The binder covers a patch of β-strands and adjoining loops near the C-terminus of its target, an N-acetyltransferase from Eubacteriales. This surface offers an exposed strand edge for backbone pairing, along with hydrophobic and aromatic side chains bordered by charged ones. All structures and outcomes described here are computational predictions, untested by experiment.

Target sequence: MIRKLNENEINRVMKIWKEATIKAHDFIPEKYWIENYSIVKEEYIPKSETYVYLEESDIKGFISVINGEYIGALFIDVSCQGKGIGRKLIDYVRNIYNKLSLSVYKDNENAVNFYKKIGFQVKCEKIDKQTHKFEYIMVDKIL

Starting sequence of the 64-residue minibinder: MSDDELVVVYEFDPKDLFEPSTQRNIRLLYRRLEELRENHKEYEFYIRIEYKDGLLYFKIWRRR

Predicted starting complex, target first:
């Protein structure tokens, strides 16, 4: 089941975000993600449209879309990864929004491969000002 | 430039041009340029610097 996030559920998605993002980004110091926790909780999530995937009334993943076009977050509970939940969340927002884009760190090979397999294409690279790491800017190719 | 493709971009505030972190990222961009030229010899790669909406953009473009 996928639905919009309720505001009283923000702490649950922040737990998923924190654990999953740190695990996925071992090439970036954990301190960076901890220092950004408050901004993600207080600025990015509230200013986005966030959808949650539920299994047995428990949130197992979420996706956040900014301005109807940019996927700012896609995170799956680390205990539930590899079960196709990410694909289901992407397909859900594909039915709502026309053209989606995202940024993903080049060194996050699992995520890059995931997005390529489901139809996103690399548009270009950018350098992240704070982390000094290269990111791919990817766009959804579905016509 | 309708045939040329954007490959890499680094944008920053001009007031930060001489900050060490900005200079580090510019060096990373030029290193990426050399890497692209070595690994993709079917293209020409070049840098263009643009100023737009108060920001500086260092862009790597490619053409055949």
């Amino acid at each position: 089941m996928i639905r919009k996030l309720n505001e009283n559920e923000i702490n649950r998605v922040m737990k998923i975000w924190k654990e999953a993002t740190i695990k996925a980004h071992d090439f970036i110091p954990e301190k960076y993600w901890i220092e950004n926790y408050s901004i993600v909780k207080e600025e990015y999530i509230p200013k986005s449209e966030t959808y949650v995937y539920l299994e047995e009334s428990d949130i197992k993943g979420f996706i956040s879309v900014i301005n109807g076009e940019y996927i700012g977050a896609l995170f799956i509970d680390v205990s539930c990864q590899g079960k196709g939940i990410g694909r289901k969340l992407i397909d859900y927002v594909r039915n709502i929004y026309n053209k989606l884009s995202l940024s993903v760190y080049k060194d996050n090979e699992n995520a890059v491969n995931f997005y390529k397999k489901i139809g996103f294409q690399v548009k270009c690279e950018k350098i992240d000002k704070q982390t000094h790491k290269f990111e791919y800017i990817m766009v959804d190719k579905i016509l | 430039m309708s045939d040329d493709e954007l490959v890499v971009v680094y944008e920053f505030d001009p007031k930060d041009l001489f900050e060490p972190s900005t200079q580090r990222n510019i060096r990373l961009l030029y290193r990426r340029l050399e890497e692209l030229r070595e690994n993709h010899k079917e293209y020409e790669f070049y840098i263009r610097i643009e100023y737009k909406d108060g920001l500086l953009y260092f862009k790597i473009w490619r053409r055949r």

In the starting model, Val7 and Val9 of the binder's first strand make backbone hydrogen bonds to target Glu125, and Val9 also pairs with target Ile127. From the binder's first helix, Arg24, Asn25, Leu28, Leu29 and Arg32 together cover target Ile127, His132 and Phe134. Each mutant carries one binder substitution and is compared with the parent sequence, meaning the best design up to that point.

L17D replaces a loop leucine that has no persistent contact with the target. The mutant outperforms the starting design in silico and becomes the parent sequence. Asp17 makes no persistent contact either, so direct interactions do not explain the gain.

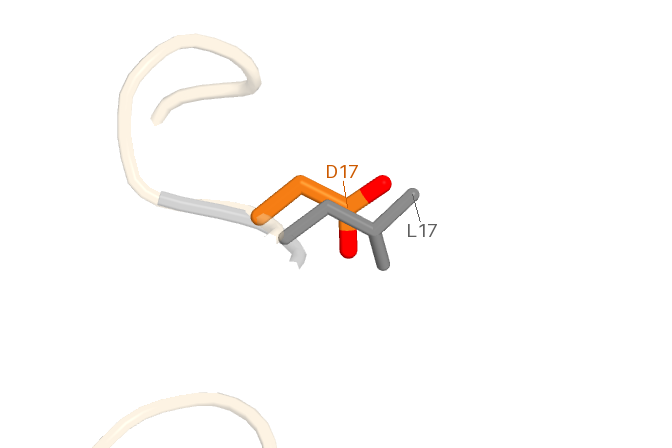
Close-up of L17D, with the old side chain gray and the new one orange; target residues, blue in other close-ups, are too distant to be drawn. In every panel, a dashed line is a polar contact in that particular model; the discussion ignores those that don't recur across predictions.

R32E reverses the charge of a helix residue that forms a salt bridge with target Glu125, rests against target Phe134 and lies near target Lys106. This mutant underperforms severely in silico, and no reliable binding mode emerges. Glutamate probably turns the attraction to Glu125 into repulsion, a cost that would outweigh any relief of the like-charge pairing with Lys106.

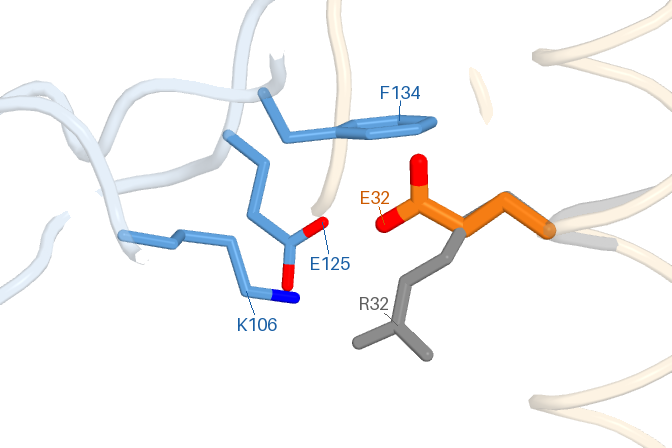
R32E laid onto the parent pose, with target Lys106, Glu125 and Phe134.

Y10K alters the first strand, where the binder's tyrosine lies against target Ile127 and Lys129. In silico, it underperforms the parent sequence by a wide margin. Its placement on the target is uncertain, plausibly because lysine removes a broad ring surface from Ile127 and brings a positive charge toward Lys129.

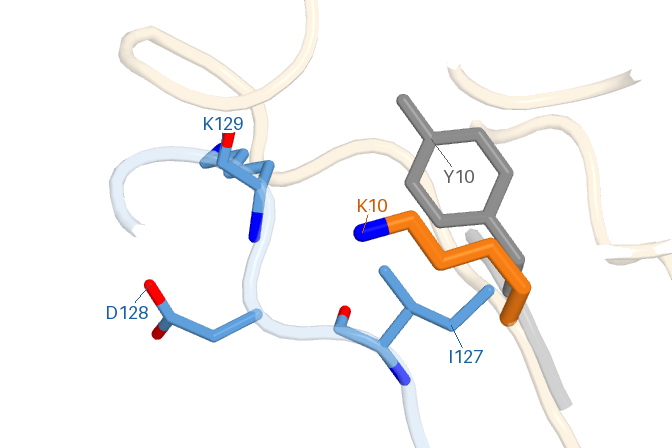
Y10K laid onto the parent pose, with target Ile127, Asp128 and Lys129.

V8S puts serine in place of a strand valine that packs against target Glu125. The resulting design strongly underperforms in silico. Ser8 only grazes target Glu125 and Phe134, which suggests that a small polar side chain cannot supply the nonpolar packing needed beside the paired strands.

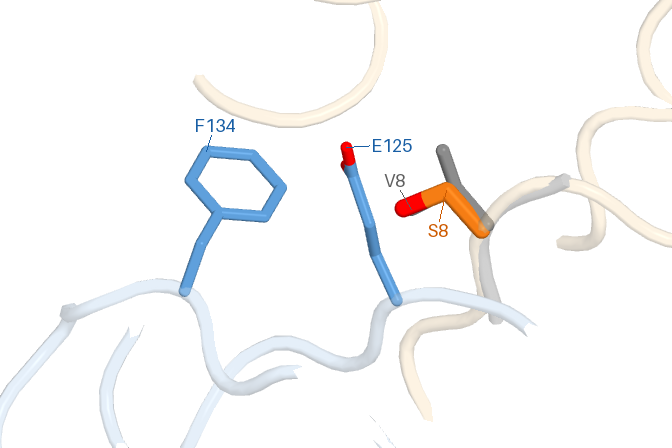
V8S beside target Glu125 and Phe134.

N25Q lengthens a helix residue that touches target Ile127 and hydrogen-bonds to both target His132 and the backbone of target Lys129. The mutant underperforms markedly in silico and cannot be positioned with confidence. Because the amide is retained, the likely problem is reach: an extra methylene could carry it beyond the point where both bonds can form.

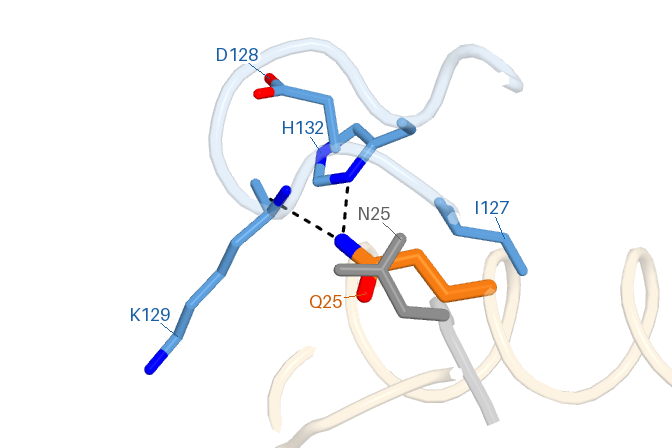
N25Q with target Ile127, Asp128, Lys129 and His132.

L28F introduces an aromatic ring where the binder's helix meets target His132 and Phe134. Relative to the parent sequence, it underperforms greatly in silico. No dependable complex is predicted, perhaps because the larger, more rigid side chain fits poorly into the space that leucine occupies.

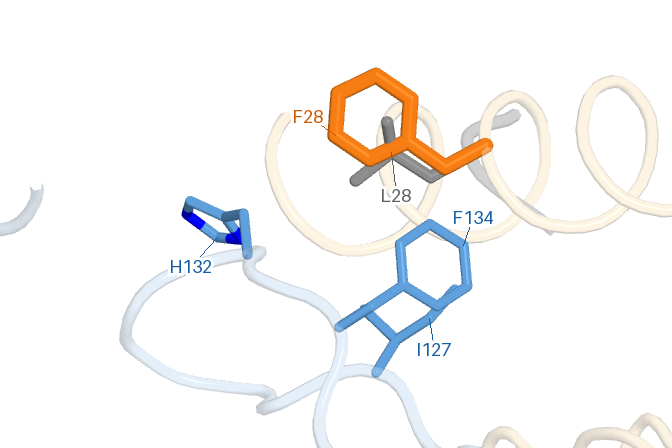
L28F with target Ile127, His132 and Phe134.

S21T adds a methyl group to a helix serine that hydrogen-bonds to the backbone of target Lys129. The two designs perform about equally in silico, and Ser21 stays. Thr21 contacts target His132 instead of making that bond, so one interaction may offset the loss of the other.

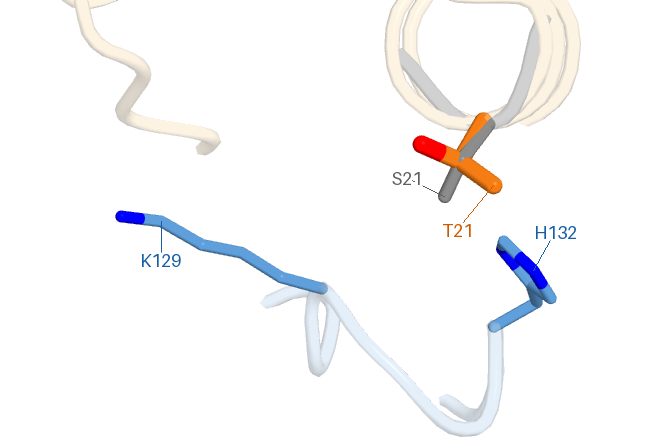
S21T beside target Lys129 and His132.

N25Y exchanges the asparagine linking the binder's helix to target Ile127, Lys129 and His132 for tyrosine. In silico the mutant underperforms heavily, leaving its binding mode unresolved. The ring is probably too bulky for this site, and its distant hydroxyl is unlikely to reproduce the hydrogen bonds of the compact amide.

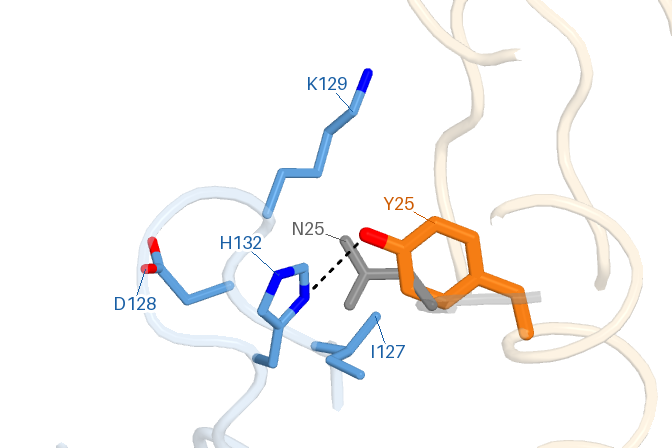
N25Y with target Ile127, Asp128, Lys129 and His132.

V7K changes a strand residue whose backbone pairs with that of target Glu125. It underperforms the parent sequence drastically in silico, with no well-defined placement. Lysine has the same backbone groups, so the effect may be indirect: β-branched valine favors the extended conformation that pairing requires, and lysine favors it less.

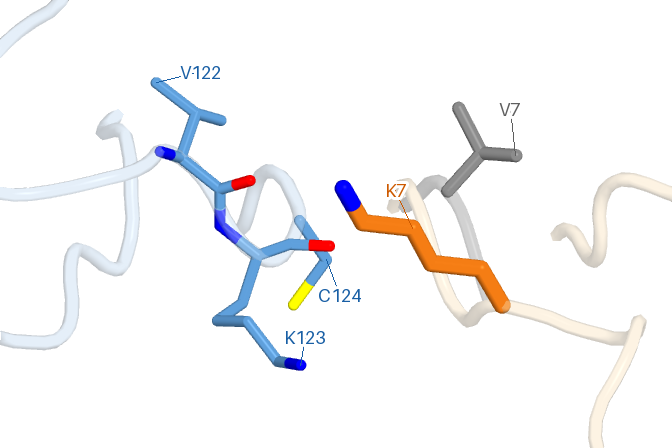
V7K laid onto the parent pose, with target Val122, Lys123 and Cys124.

V8L enlarges the binder side chain resting on target Glu125 while keeping it hydrophobic. The mutant underperforms by a large margin in silico and yields no trustworthy complex. Taken with V8S, this suggests that shape matters as well as hydrophobicity, since leucine reaches farther than valine and lacks its β-branch.

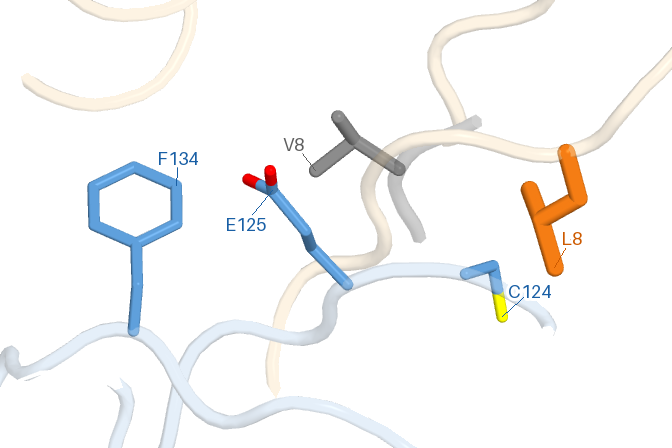
V8L laid onto the parent pose, with target Cys124, Glu125 and Phe134.

R24Q removes the charge from a helix residue that lies against target His132. In silico, the mutant is roughly level with the parent sequence, which keeps Arg24. Gln24 maintains the packing and adds a hydrogen bond to His132, so the charge appears dispensable and the extra bond brings no evident net benefit.

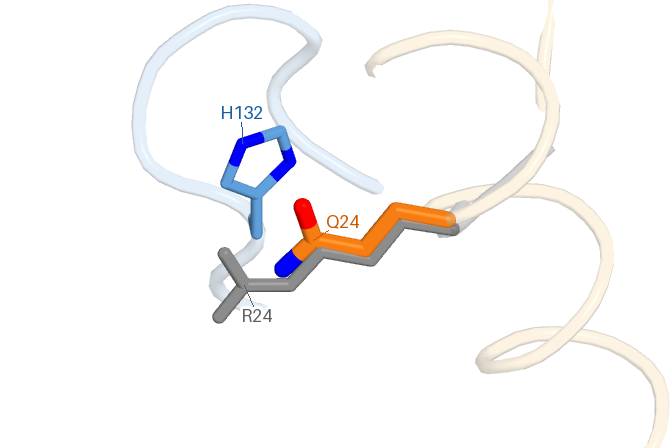
R24Q beside target His132.

L28Y swaps the helix leucine lying on target His132 and Phe134 for tyrosine. The design underperforms badly in silico, and its orientation on the target is left in doubt. Phenylalanine fares similarly without a hydroxyl, which points to the bulk and flat shape of the ring as the probable cause.

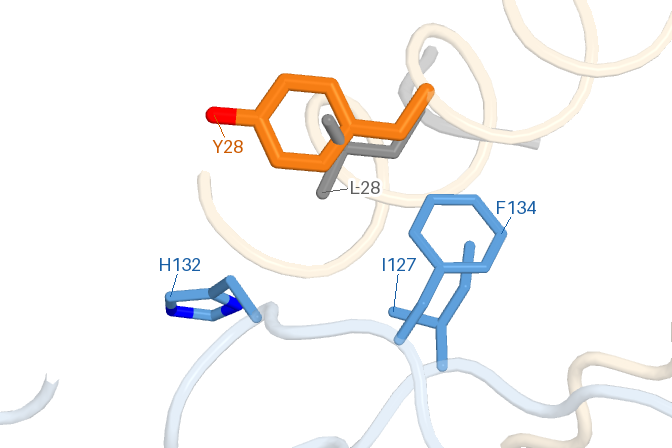
L28Y with target Ile127, His132 and Phe134.

Y51E places glutamate in the binder's second strand, at a position with no sustained target contact. This design outperforms the parent sequence in silico, and the substitution is carried forward with L17D. Glu51 also lacks a sustained contact, but binder Leu28 now reaches target Ile127. A small adjustment of the fold or a more negative net charge might contribute, although the contacts do not establish a cause.

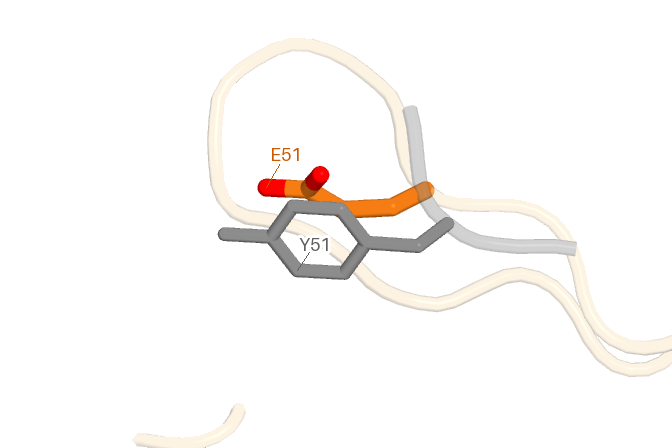
Y51E, with no target residue near enough to be drawn.

N25R substitutes arginine for the helix asparagine, which still touches target Ile127 and bonds to target His132 and the Lys129 backbone. Against the updated parent sequence, the mutant underperforms severely in silico, and its position on the target is unreliable. Charge repulsion from Lys129 may play a part, but excess size and lost hydrogen-bond geometry would account for glutamine, tyrosine and arginine alike.

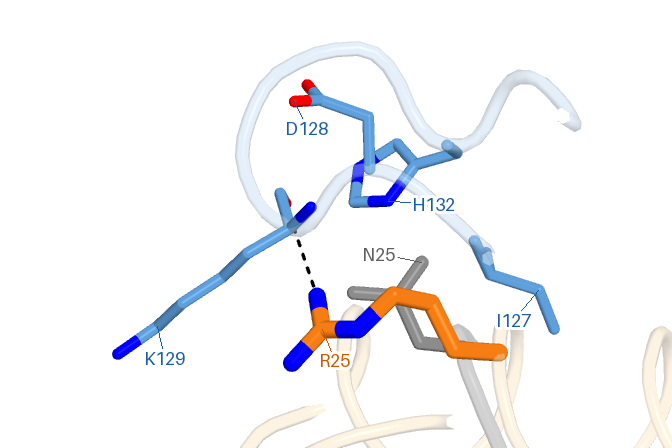
N25R with target Ile127, Asp128, Lys129 and His132.

V7D puts an acidic residue at the binder position whose backbone bonds to target Glu125. It underperforms sharply in silico, without a convincing binding mode. Substitutions of either charge have now fared poorly here, consistent with a need for an uncharged residue that readily forms a β-strand.

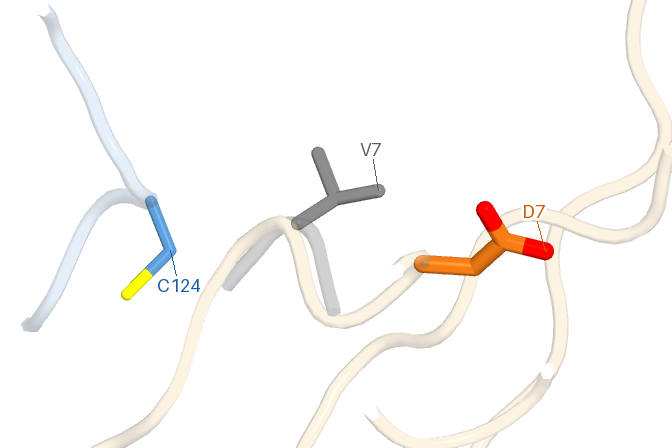
V7D laid onto the parent pose, with target Cys124.

L28F is next made in the L17D/Y51E background, where the leucine contacts target Ile127, His132 and Phe134. The mutant again underperforms greatly in silico. Phe28 keeps His132 and Phe134 but loses Ile127. Binder Glu11 and Asp17 gain salt bridges to target Lys129, while binder Tyr10 loses its packing on that lysine and binder Asn25 loses the bond to its backbone. The ring seems to shift the interface in a way that the new salt bridges cannot make up for.

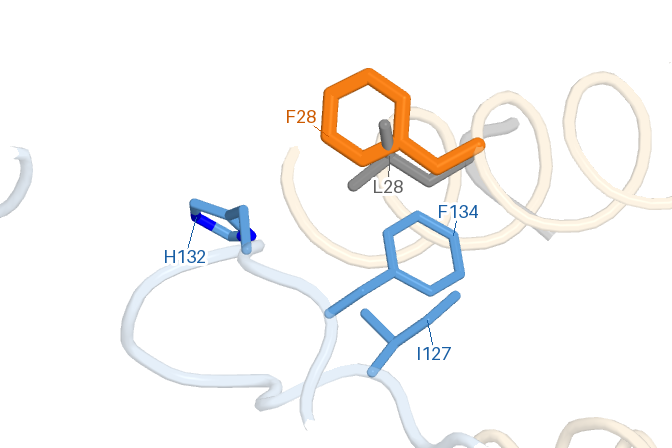
L28F in the L17D/Y51E background, with target Ile127, His132 and Phe134.

V8A trims two methyl groups from the strand valine that sits against target Glu125. The mutant underperforms the parent sequence in silico. Ala8 still touches Glu125, but binder Ser21 loses its bond to the backbone of target Lys129, and binder Leu28 no longer reaches target Ile127. The setback is milder than with serine or leucine, perhaps because alanine adds neither polarity nor bulk, yet valine's full shape seems to help seat the helix.

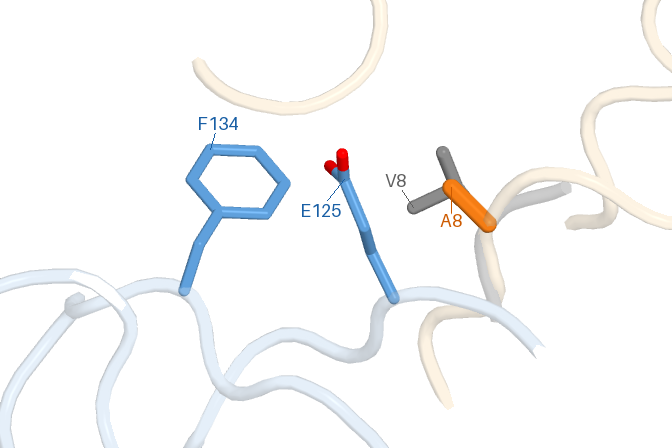
V8A beside target Glu125 and Phe134.

F18S puts a small polar residue in place of a loop phenylalanine that has no lasting target contact. In silico, this mutant outperforms the parent sequence, and the substitution is kept. Ser18 has no lasting contact either, but its neighbor Asp17 now lies against target Lys129 and forms a salt bridge with it. Removing the ring may let the binder's loop bring the aspartate within reach of the lysine.

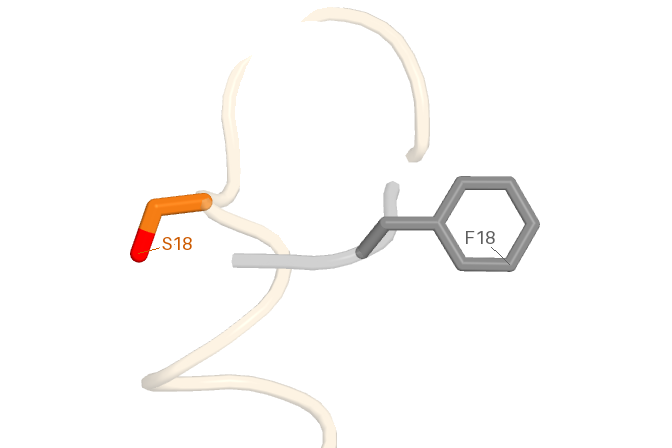
F18S with the parent binder laid onto the mutant's pose, and no target residue close enough to be drawn.

The best design overall is L17D/F18S/Y51E, which far outperforms the starting sequence in silico and has a confidently predicted interface.

Final sequence: MSDDELVVVYEFDPKDDSEPSTQRNIRLLYRRLEELRENHKEYEFYIRIEEKDGLLYFKIWRRR

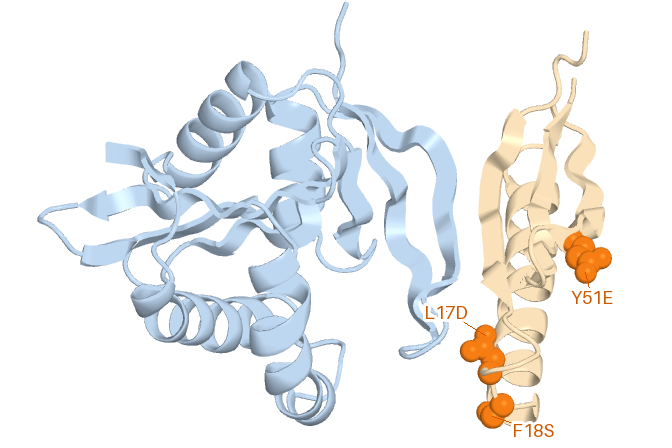
The whole final complex, with the target pale blue, the binder pale orange and the L17D/F18S/Y51E side chains as orange spheres.

The predictions favor a binder that pairs a strand with the backbone of target Glu125 and Ile127 and lays a helix across Ile127, His132 and Phe134. On the binder's strand, Val7 and Val9 carry the pairing, position 8 prefers a nonpolar side chain of valine's size and shape, and Tyr10 supplies a ring against target Ile127. On the helix, the models favor the short amide of Asn25 for bonds to target His132 and the Lys129 backbone, aliphatic Leu28 against target His132 and Phe134, and positive Arg32 opposite target Glu125. Binder Leu6 and Leu29 add packing, although they, like Val9, are not varied.

The substitutions to avoid, according to the predictions, are a charge at binder position 7, a smaller or larger residue at 8, lysine at 10, a longer side chain at 25, an aromatic ring at 28 and charge reversal at 32. Positions 21 and 24 accept threonine and glutamine, respectively, with little effect. The computed gains all come from replacing hydrophobic or aromatic residues outside the original contact surface with acidic or small polar ones, which leaves the central contacts in place and ultimately sets binder Asp17 beside target Lys129.